User: A leucine on one helix of my target is surrounded by side chains from a nanobody's CDR2. The target is zinc finger BED domain-containing protein 4 from Clupeocephala, possibly just one domain of it.

Target: MVRDALKVMKATLDKVKGMVEFFHKSTRATEKLKSTQRQMDMPELRLKQDCATRWNSTLYMLKRVLESKDAIISTLALINAHIDALDQEEWEALQETCTVLELFEQVTVEISSERYI

Starting nanobody: EVQLQASGGGLVQAGGSLRLSCAASRSLLDFLAPGWYRQAPGKQRELVASIILAGLTDYPDSVKGRFAISRDNAENTVYLQMNSLKPEDTAVYYCNTVDRNGKKFWGQGTQVTVSS

A model of the two together, with the target as the first chain:
């Protein structure tokens, strides 16, 4: 049902924001994430926080989290972090949300282009 | 889903060593981060060693330099080598791992008792 789907999406986004904030506020977690990314031969990228004043900052936060998924999960397990983790369904919903938001971003860029001038 | 079986516990004198084993019912390559935890009576379960798929390990200061985690992917087994054991290491030891979605799986514990 649409109402139930919207409640799940908000709860999942709140979990992601909490997870990103955990890394942002913890030097130990941030340093361990970098070490994990290095060992996995991944870019050592920091997670991005959502910005309420920019409509697409949620998209960029989600894209960074998704590209860092294995490193995030490995790091949280490595240090036994006590935060609300996403389950499989929540990770899948995150991917679907990101796909939809990317389409909206592409449409926004196309509309704002000055193809008549 | 995975079943984990911890073994190798027992009674040992202080200063001694034990090697714990955690056998997995399926390939360890399906999981991101095996670990060992312990719980003493009246205390919270605490992490004592963890290893990620890529090989990075982590230990709390209380066991660093004395405990070593390792894995054997061919045997689907994770090991905990415990050296220079102290009476305060007495606890039930549990192994766990986490899948690629962050779901945790726990084994049954094995008792380690270190006498003076």
């Amino acid at each position: 049902m649409v109402r139930d789907a919207l409640k799940v999406m908000k709860a999942t986004l709140d979990k992601v924001k909490g997870m990103v904030e955990f890394f942002h506020k913890s030097t130990r977690a941030t340093e361990k994430l970098k070490s994990t990314q290095r060992q996995m031969d991944m870019p050592e990228l920091r997670l991005k926080q959502d910005c309420a004043t920019r409509w697409n900052s949620t998209l960029y936060m989600l894209k960074r989290v998704l590209e860092s998924k294995d490193a995030i999960i490995s790091t949280l397990a490595l240090i036994n972090a006590h935060i609300d983790a996403l389950d499989q369904e929540e990770w899948e919903a995150l991917q679907e949300t990101c796909t939809v938001l990317e389409l909206f971003e592409q449409v926004t860029v196309e509309i704002s282009s000055e193809r008549y001038i | 889903e995975v079943q984990l079986q911890a073994s190798g516990g027992g009674l040992v004198q202080a200063g001694g060593s034990l090697r714990l084993s955690c056998a997995a019912s399926r390939s360890l390559l399906d999981f991101l981060a095996p670990g060992w935890y312990r719980q003493a009576p009246g205390k919270q379960r605490e992490l004592v060693a963890s290893i990620i798929l890529a090989g990075l390990t982590d230990y709390p200061d209380s066991v660093k330099g004395r405990f070593a985690i390792s894995r054997d992917n061919a045997e689907n087994t994770v090991y905990l080598q415990m050296n220079s054991l102290k009476p305060e290491d007495t606890a039930v030891y549990y192994c766990n791992t986490v899948d690629r979605n962050g779901k945790k799986f726990w084994g049954q514990g094995t008792q380690v008792t270190v006498s003076s």

With each chain numbered sequentially, how do they meet?

Model: All structures and outcomes here are computed predictions, which real binding may not follow. That leucine is target L78, contacted by binder S50, I52, L56 and D58. Binder framework residue Y37 hydrogen-bonds to target N80, while CDR3 reaches target I73, A77 and Q88. Each variant is built on the incumbent, the best design so far, and compared with it.

User: Binder I52 packs against target T36, S74 and L78. True or false: I52T changes predicted binding very little.

Model: False; predicted binding deteriorates sharply, and no reliable pose emerges. Threonine is shorter and more polar, so it probably covers target L78 less well.

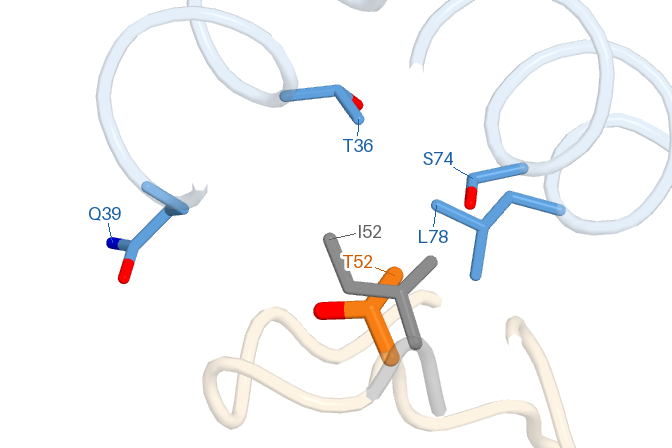
I52T near target T36, S74 and L78, with the old side chain gray, the new one orange and target residues blue. These views use one predicted model apiece and draw its polar contacts as dashes; the description keeps to bonds found in a majority of the models.

User: Binder G102, in CDR3, only grazes target I73. Does G102R bind more tightly or more loosely in the model?

Model: More loosely. Arginine hydrogen-bonds to the backbone of target A81 and I83 and rests on A85, but binder L32, I52 and A54 each give up some packing. Accommodating the long, charged chain may shift the nanobody unfavorably.

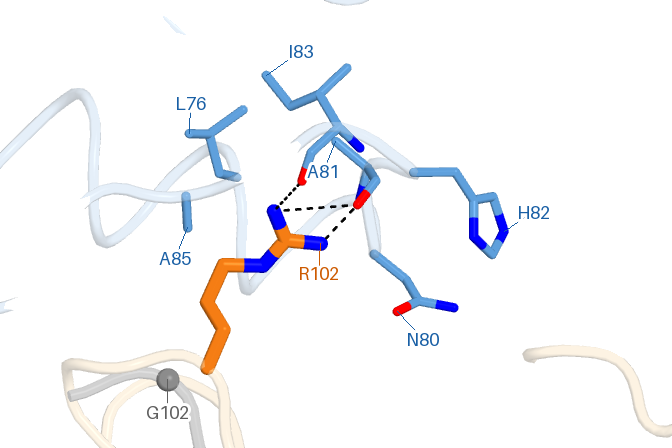
G102R near target A81, I83 and A85, with the old binder laid onto the new pose.

User: Binder S50 packs on target L78 and hydrogen-bonds to its backbone, L56 lies against target S35, Q39 and L78, and D99 brushes target I73. Do S50Y, L56R and D99G improve the fit?

Model: No, predicted binding worsens greatly, with no dependable placement. Tyrosine may crowd target L78, and arginine brings charge into a packed patch, but the blame cannot be divided.

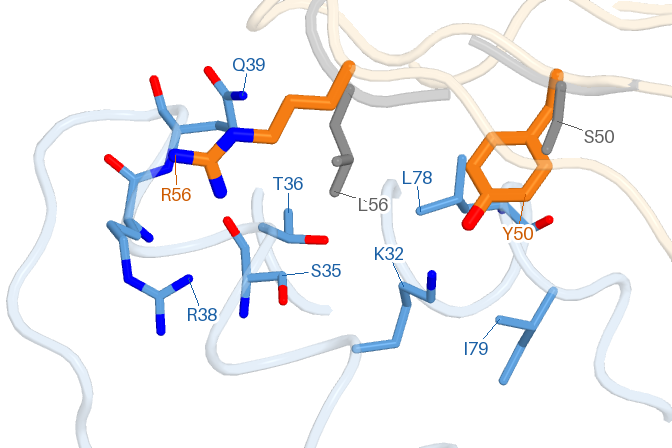
S50Y and L56R near target S35, Q39 and L78, laid onto the earlier design's pose.

User: Back to binder I52, against target T36, S74 and L78. True or false: I52H leaves predicted binding much as it is.

Model: False; it is predicted to be far weaker, without a settled pose. A polar ring fares as poorly as threonine, suggesting that this spot needs isoleucine's shape and nonpolar surface.

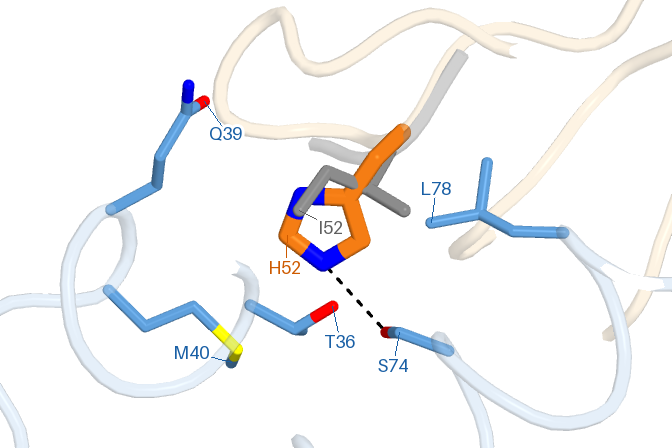
I52H near target T36, S74 and L78.

User: At binder G102, which skims target I73, is G102L expected to tighten or loosen binding?

Model: To tighten it, and this variant becomes the incumbent. Leucine packs against target I73, L76, A77 and A85, apparently covering a hydrophobic patch that glycine leaves open and arginine suits poorly. Binder L32 and A33 also gain contact with target A77, although binder L47 leaves target N80.

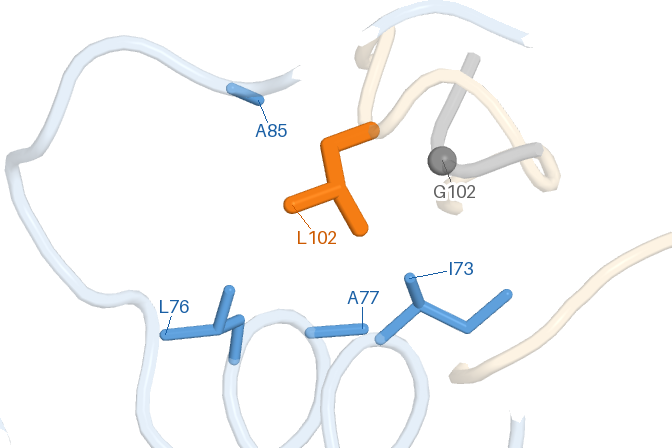
G102L near target I73, L76, A77 and A85.

User: Binder A33 now touches target A77, and T57's backbone hydrogen-bonds to target K32. Binder D58 forms salt bridges with target R28 and K32 and packs on K32 and L78. Do A33P, T57I and D58Y improve complementarity?

Model: No, modelled binding is much worse, and the pose is uncertain. Proline could distort CDR1, and tyrosine replaces a complementary charge with bulk, but no mutation is isolated.

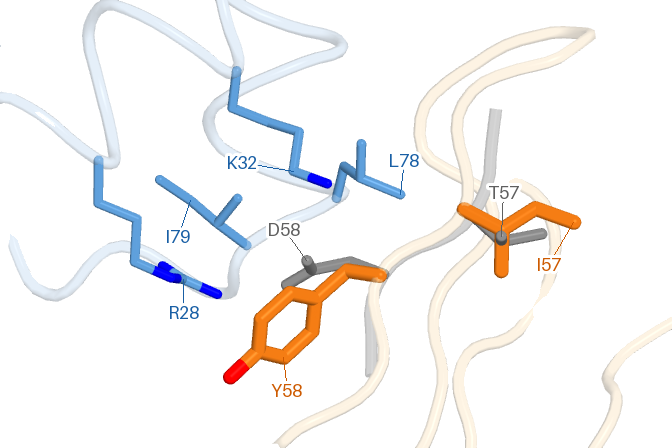
T57I and D58Y near target R28, K32 and L78, laid onto the earlier design's pose.

User: Binder P34, in CDR1, has no stable target contact. True or false: P34M makes little predicted difference.

Model: False; predicted binding falls steeply. Methionine makes no stable contact either, yet binder T57 loses its hydrogen bond to target K32, and binder R100 loses contacts with target I73 and Q88. The effect seems indirect, perhaps through loop shape.

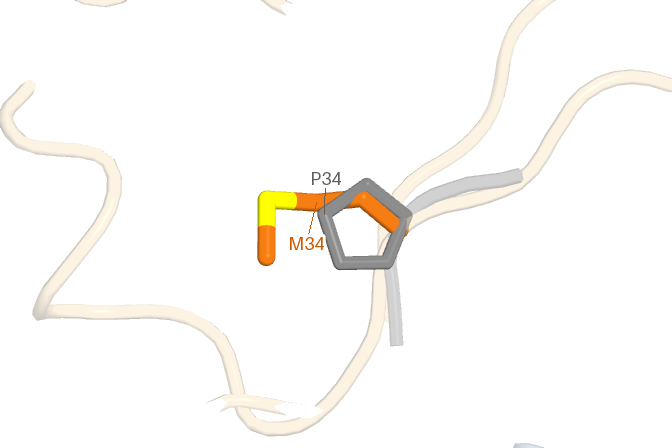
P34M, with no target residue close enough to draw.

User: Binder G55, in CDR2, lightly touches target Q39. Tighter or looser with G55S?

Model: Far looser in the prediction, with no trustworthy pose. So slight a contact does not explain that. Glycine may permit a backbone turn that serine strains.

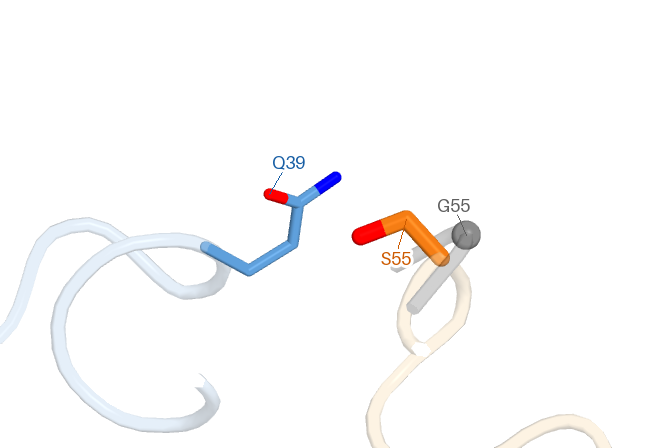
G55S near target Q39, laid onto the earlier design's pose.

User: Binder A54 packs on target Q39 and hydrogen-bonds to it through its backbone, D58 pairs with target R28 and K32, and V98 rests on target A77. Do A54M, D58N and V98A improve the interface?

Model: No, predicted binding is about unchanged, so the incumbent stays. Binder M54 packs on target Q39, while A98 has no lasting contact. Binder N58 loses the salt bridges but still packs on target K32 and L78, and hydrogen-bonds to L78's backbone. The salt bridges therefore look replaceable, at least in this combination.

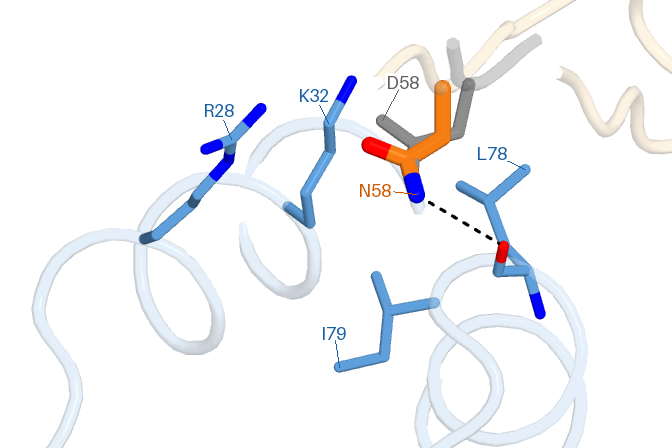
D58N near target R28, K32 and L78.

User: Binder P34 and L53 have no steady contacts. Binder R100 forms a salt bridge with target D70, sits near target K69, packs on target I73 and Q88, and makes a backbone hydrogen bond to Q88. True or false: P34M, L53K and R100D together barely alter predicted binding.

Model: False; predicted binding improves, making this the incumbent. Binder M34 and K53 make no steady contact, and D100 keeps only the Q88 interactions. Removing a positive charge near target K69 may outweigh the lost salt bridge, but no mutation can take the credit alone. P34M is harmful by itself, so its effect may depend on its companions.

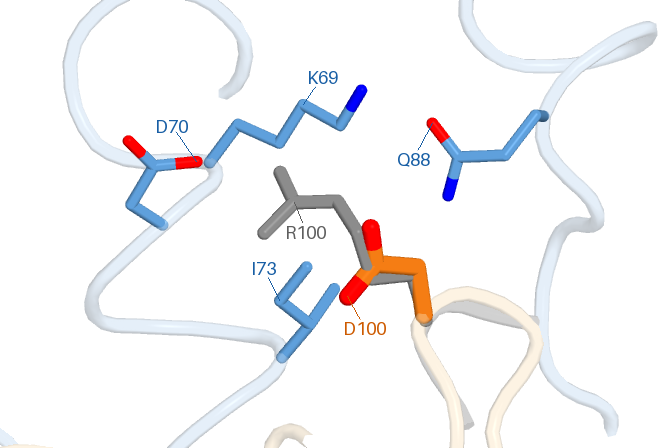
R100D near target K69, D70, I73 and Q88.

User: Binder L56 now lies across target S35, T36, Q39 and L78. Does L56G bind more tightly or more loosely?

Model: Much more loosely, by prediction, and the model finds no convincing pose. Glycine removes a side chain spanning target helices, probably leaving a gap beside L78.

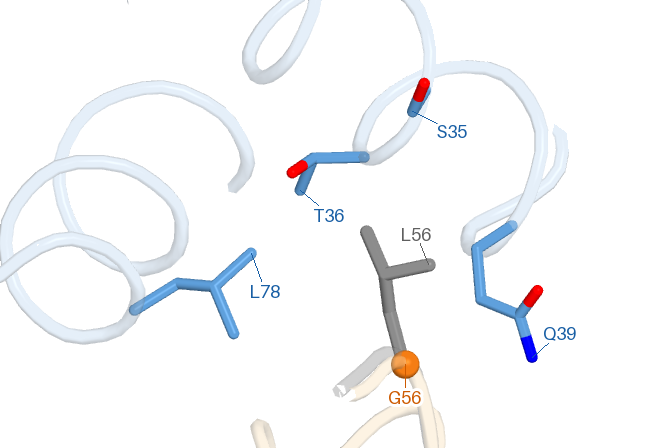
L56G near target S35, T36, Q39 and L78, laid onto the earlier design's pose.

User: The backbones of binder A54 and D100 hydrogen-bond to target Q39 and Q88 respectively, and binder L102 covers target L76, A77 and A85. Do A54S, D100R and L102G improve complementarity?

Model: No, computed binding worsens. Binder S54 hydrogen-bonds to target Q39 and R100 regains the salt bridge with target D70, but G102 merely grazes target I73. Losing leucine's packing is a plausible cause, given the G102L result, though the other mutations may contribute.

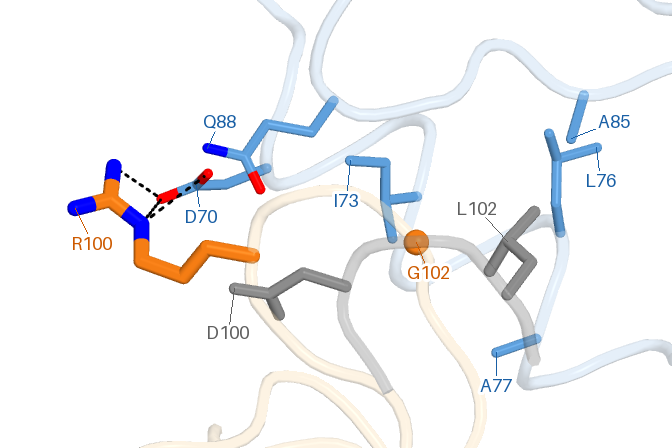
D100R and L102G near target D70, L76, A77, A85 and Q88.

User: Binder L32 packs on target I73 and A77, while A54 and D100 hold target Q39 and Q88. True or false: L32I, A54N and D100F have little predicted effect.

Model: False; predicted binding deteriorates greatly. Binder N54 and F100 keep the backbone hydrogen bonds, but I32 touches target S74 instead of I73 and A77. Isoleucine's earlier branching may fit that surface poorly, and phenylalanine no longer packs on target Q88. Their shares are unclear.

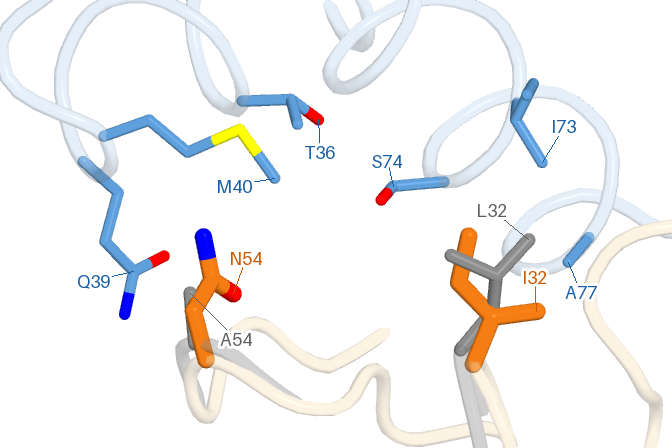
L32I and A54N near target Q39, I73, S74 and A77.

User: Binder L32 sits on target I73 and A77, A33 just reaches target A77, and G55 skims target Q39. Tighter or looser with L32I, A33P and G55S?

Model: Far looser in the model, with no credible pose. G55S is damaging alone in an earlier incumbent and could be sufficient here, so this says little about the CDR1 mutations.

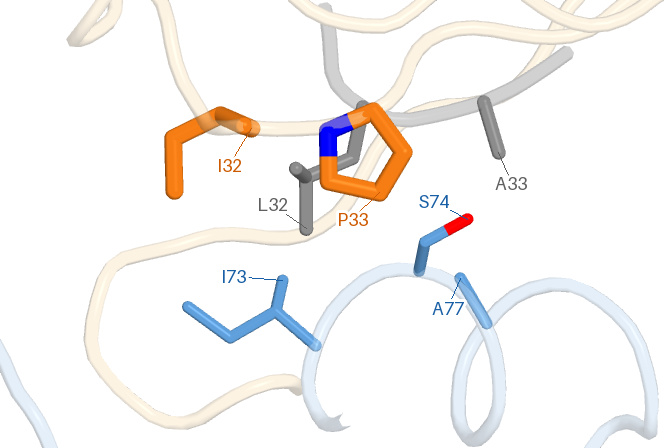
L32I and A33P near target I73, S74 and A77.

User: Binder L102 packs against target L76, A77 and A85. Does L102F improve the fit?

Model: No, predicted binding worsens. Phenylalanine touches the same residues plus target I73, but binder V98 loses contact with target A77. The rigid ring may be too bulky to sit there without displacing its neighbor.

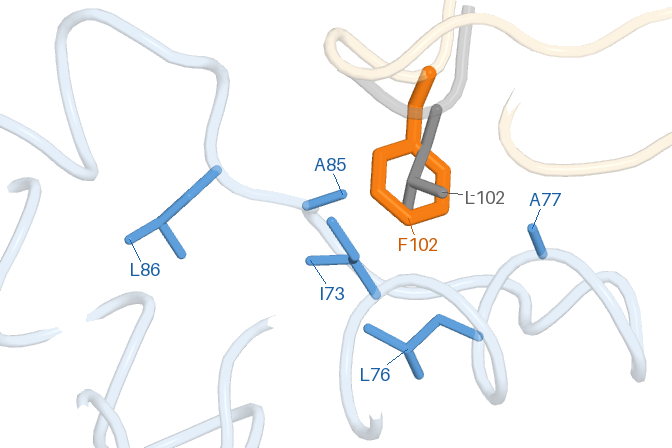
L102F near target I73, L76, A77 and A85.

User: Binder G55 grazes target Q39, and T57 grazes target K32 and L78. Binder N101 packs on target D87 and hydrogen-bonds to the backbone of target Q88. True or false: G55H, T57S and N101K hardly change predicted binding.

Model: False; it drops sharply, and no pose is well supported. Replacing glycine may again strain CDR2, and lysine may miss asparagine's hydrogen bond, but these effects cannot be separated.

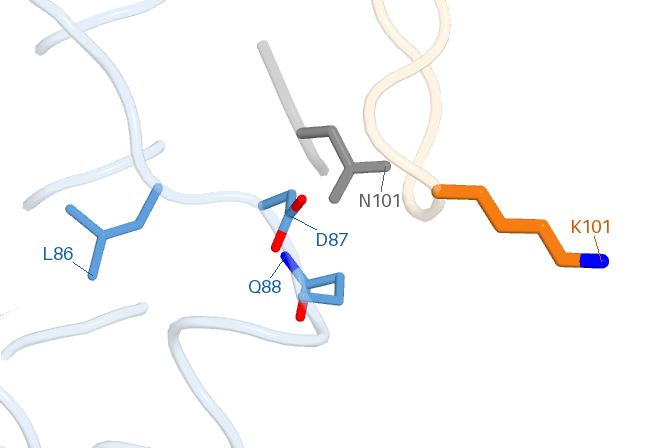
N101K near target D87 and Q88, laid onto the earlier design's pose.

User: Which design comes out best overall?

Model: The one carrying P34M, L53K, R100D and G102L. It is predicted to bind far better than the start, with a confidently modelled interface.

Final nanobody: EVQLQASGGGLVQAGGSLRLSCAASRSLLDFLAMGWYRQAPGKQRELVASIIKAGLTDYPDSVKGRFAISRDNAENTVYLQMNSLKPEDTAVYYCNTVDDNLKKFWGQGTQVTVSS

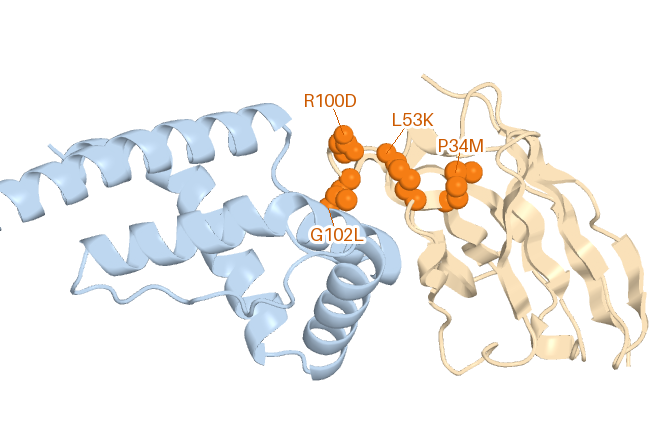
The final complex, with the target pale blue, the binder pale orange and side chains that differ from the start as orange spheres.

User: What does this target want from a binder?

Model: The predictions favor aliphatic side chains on its helices: binder I52 and L56 around target L78, and L102 over target L76, A77 and A85. Binder L32 on target I73 and A77 also looks worth keeping, though it only changes alongside other mutations.

Polar contacts frame this core. Binder S50 hydrogen-bonds to the backbone of target L78, binder D100 and N101 to target Q88, and binder Y37 and K104, both untested, to target N80. Binder D58 complements target R28 and K32, although asparagine is tolerated in one combination.

The predictions disfavor threonine or histidine at binder position 52, glycine at 56, and glycine, arginine or phenylalanine at 102. They also favor keeping G55 and treating position 34 cautiously, since residues with little or no target contact can still shape the interface.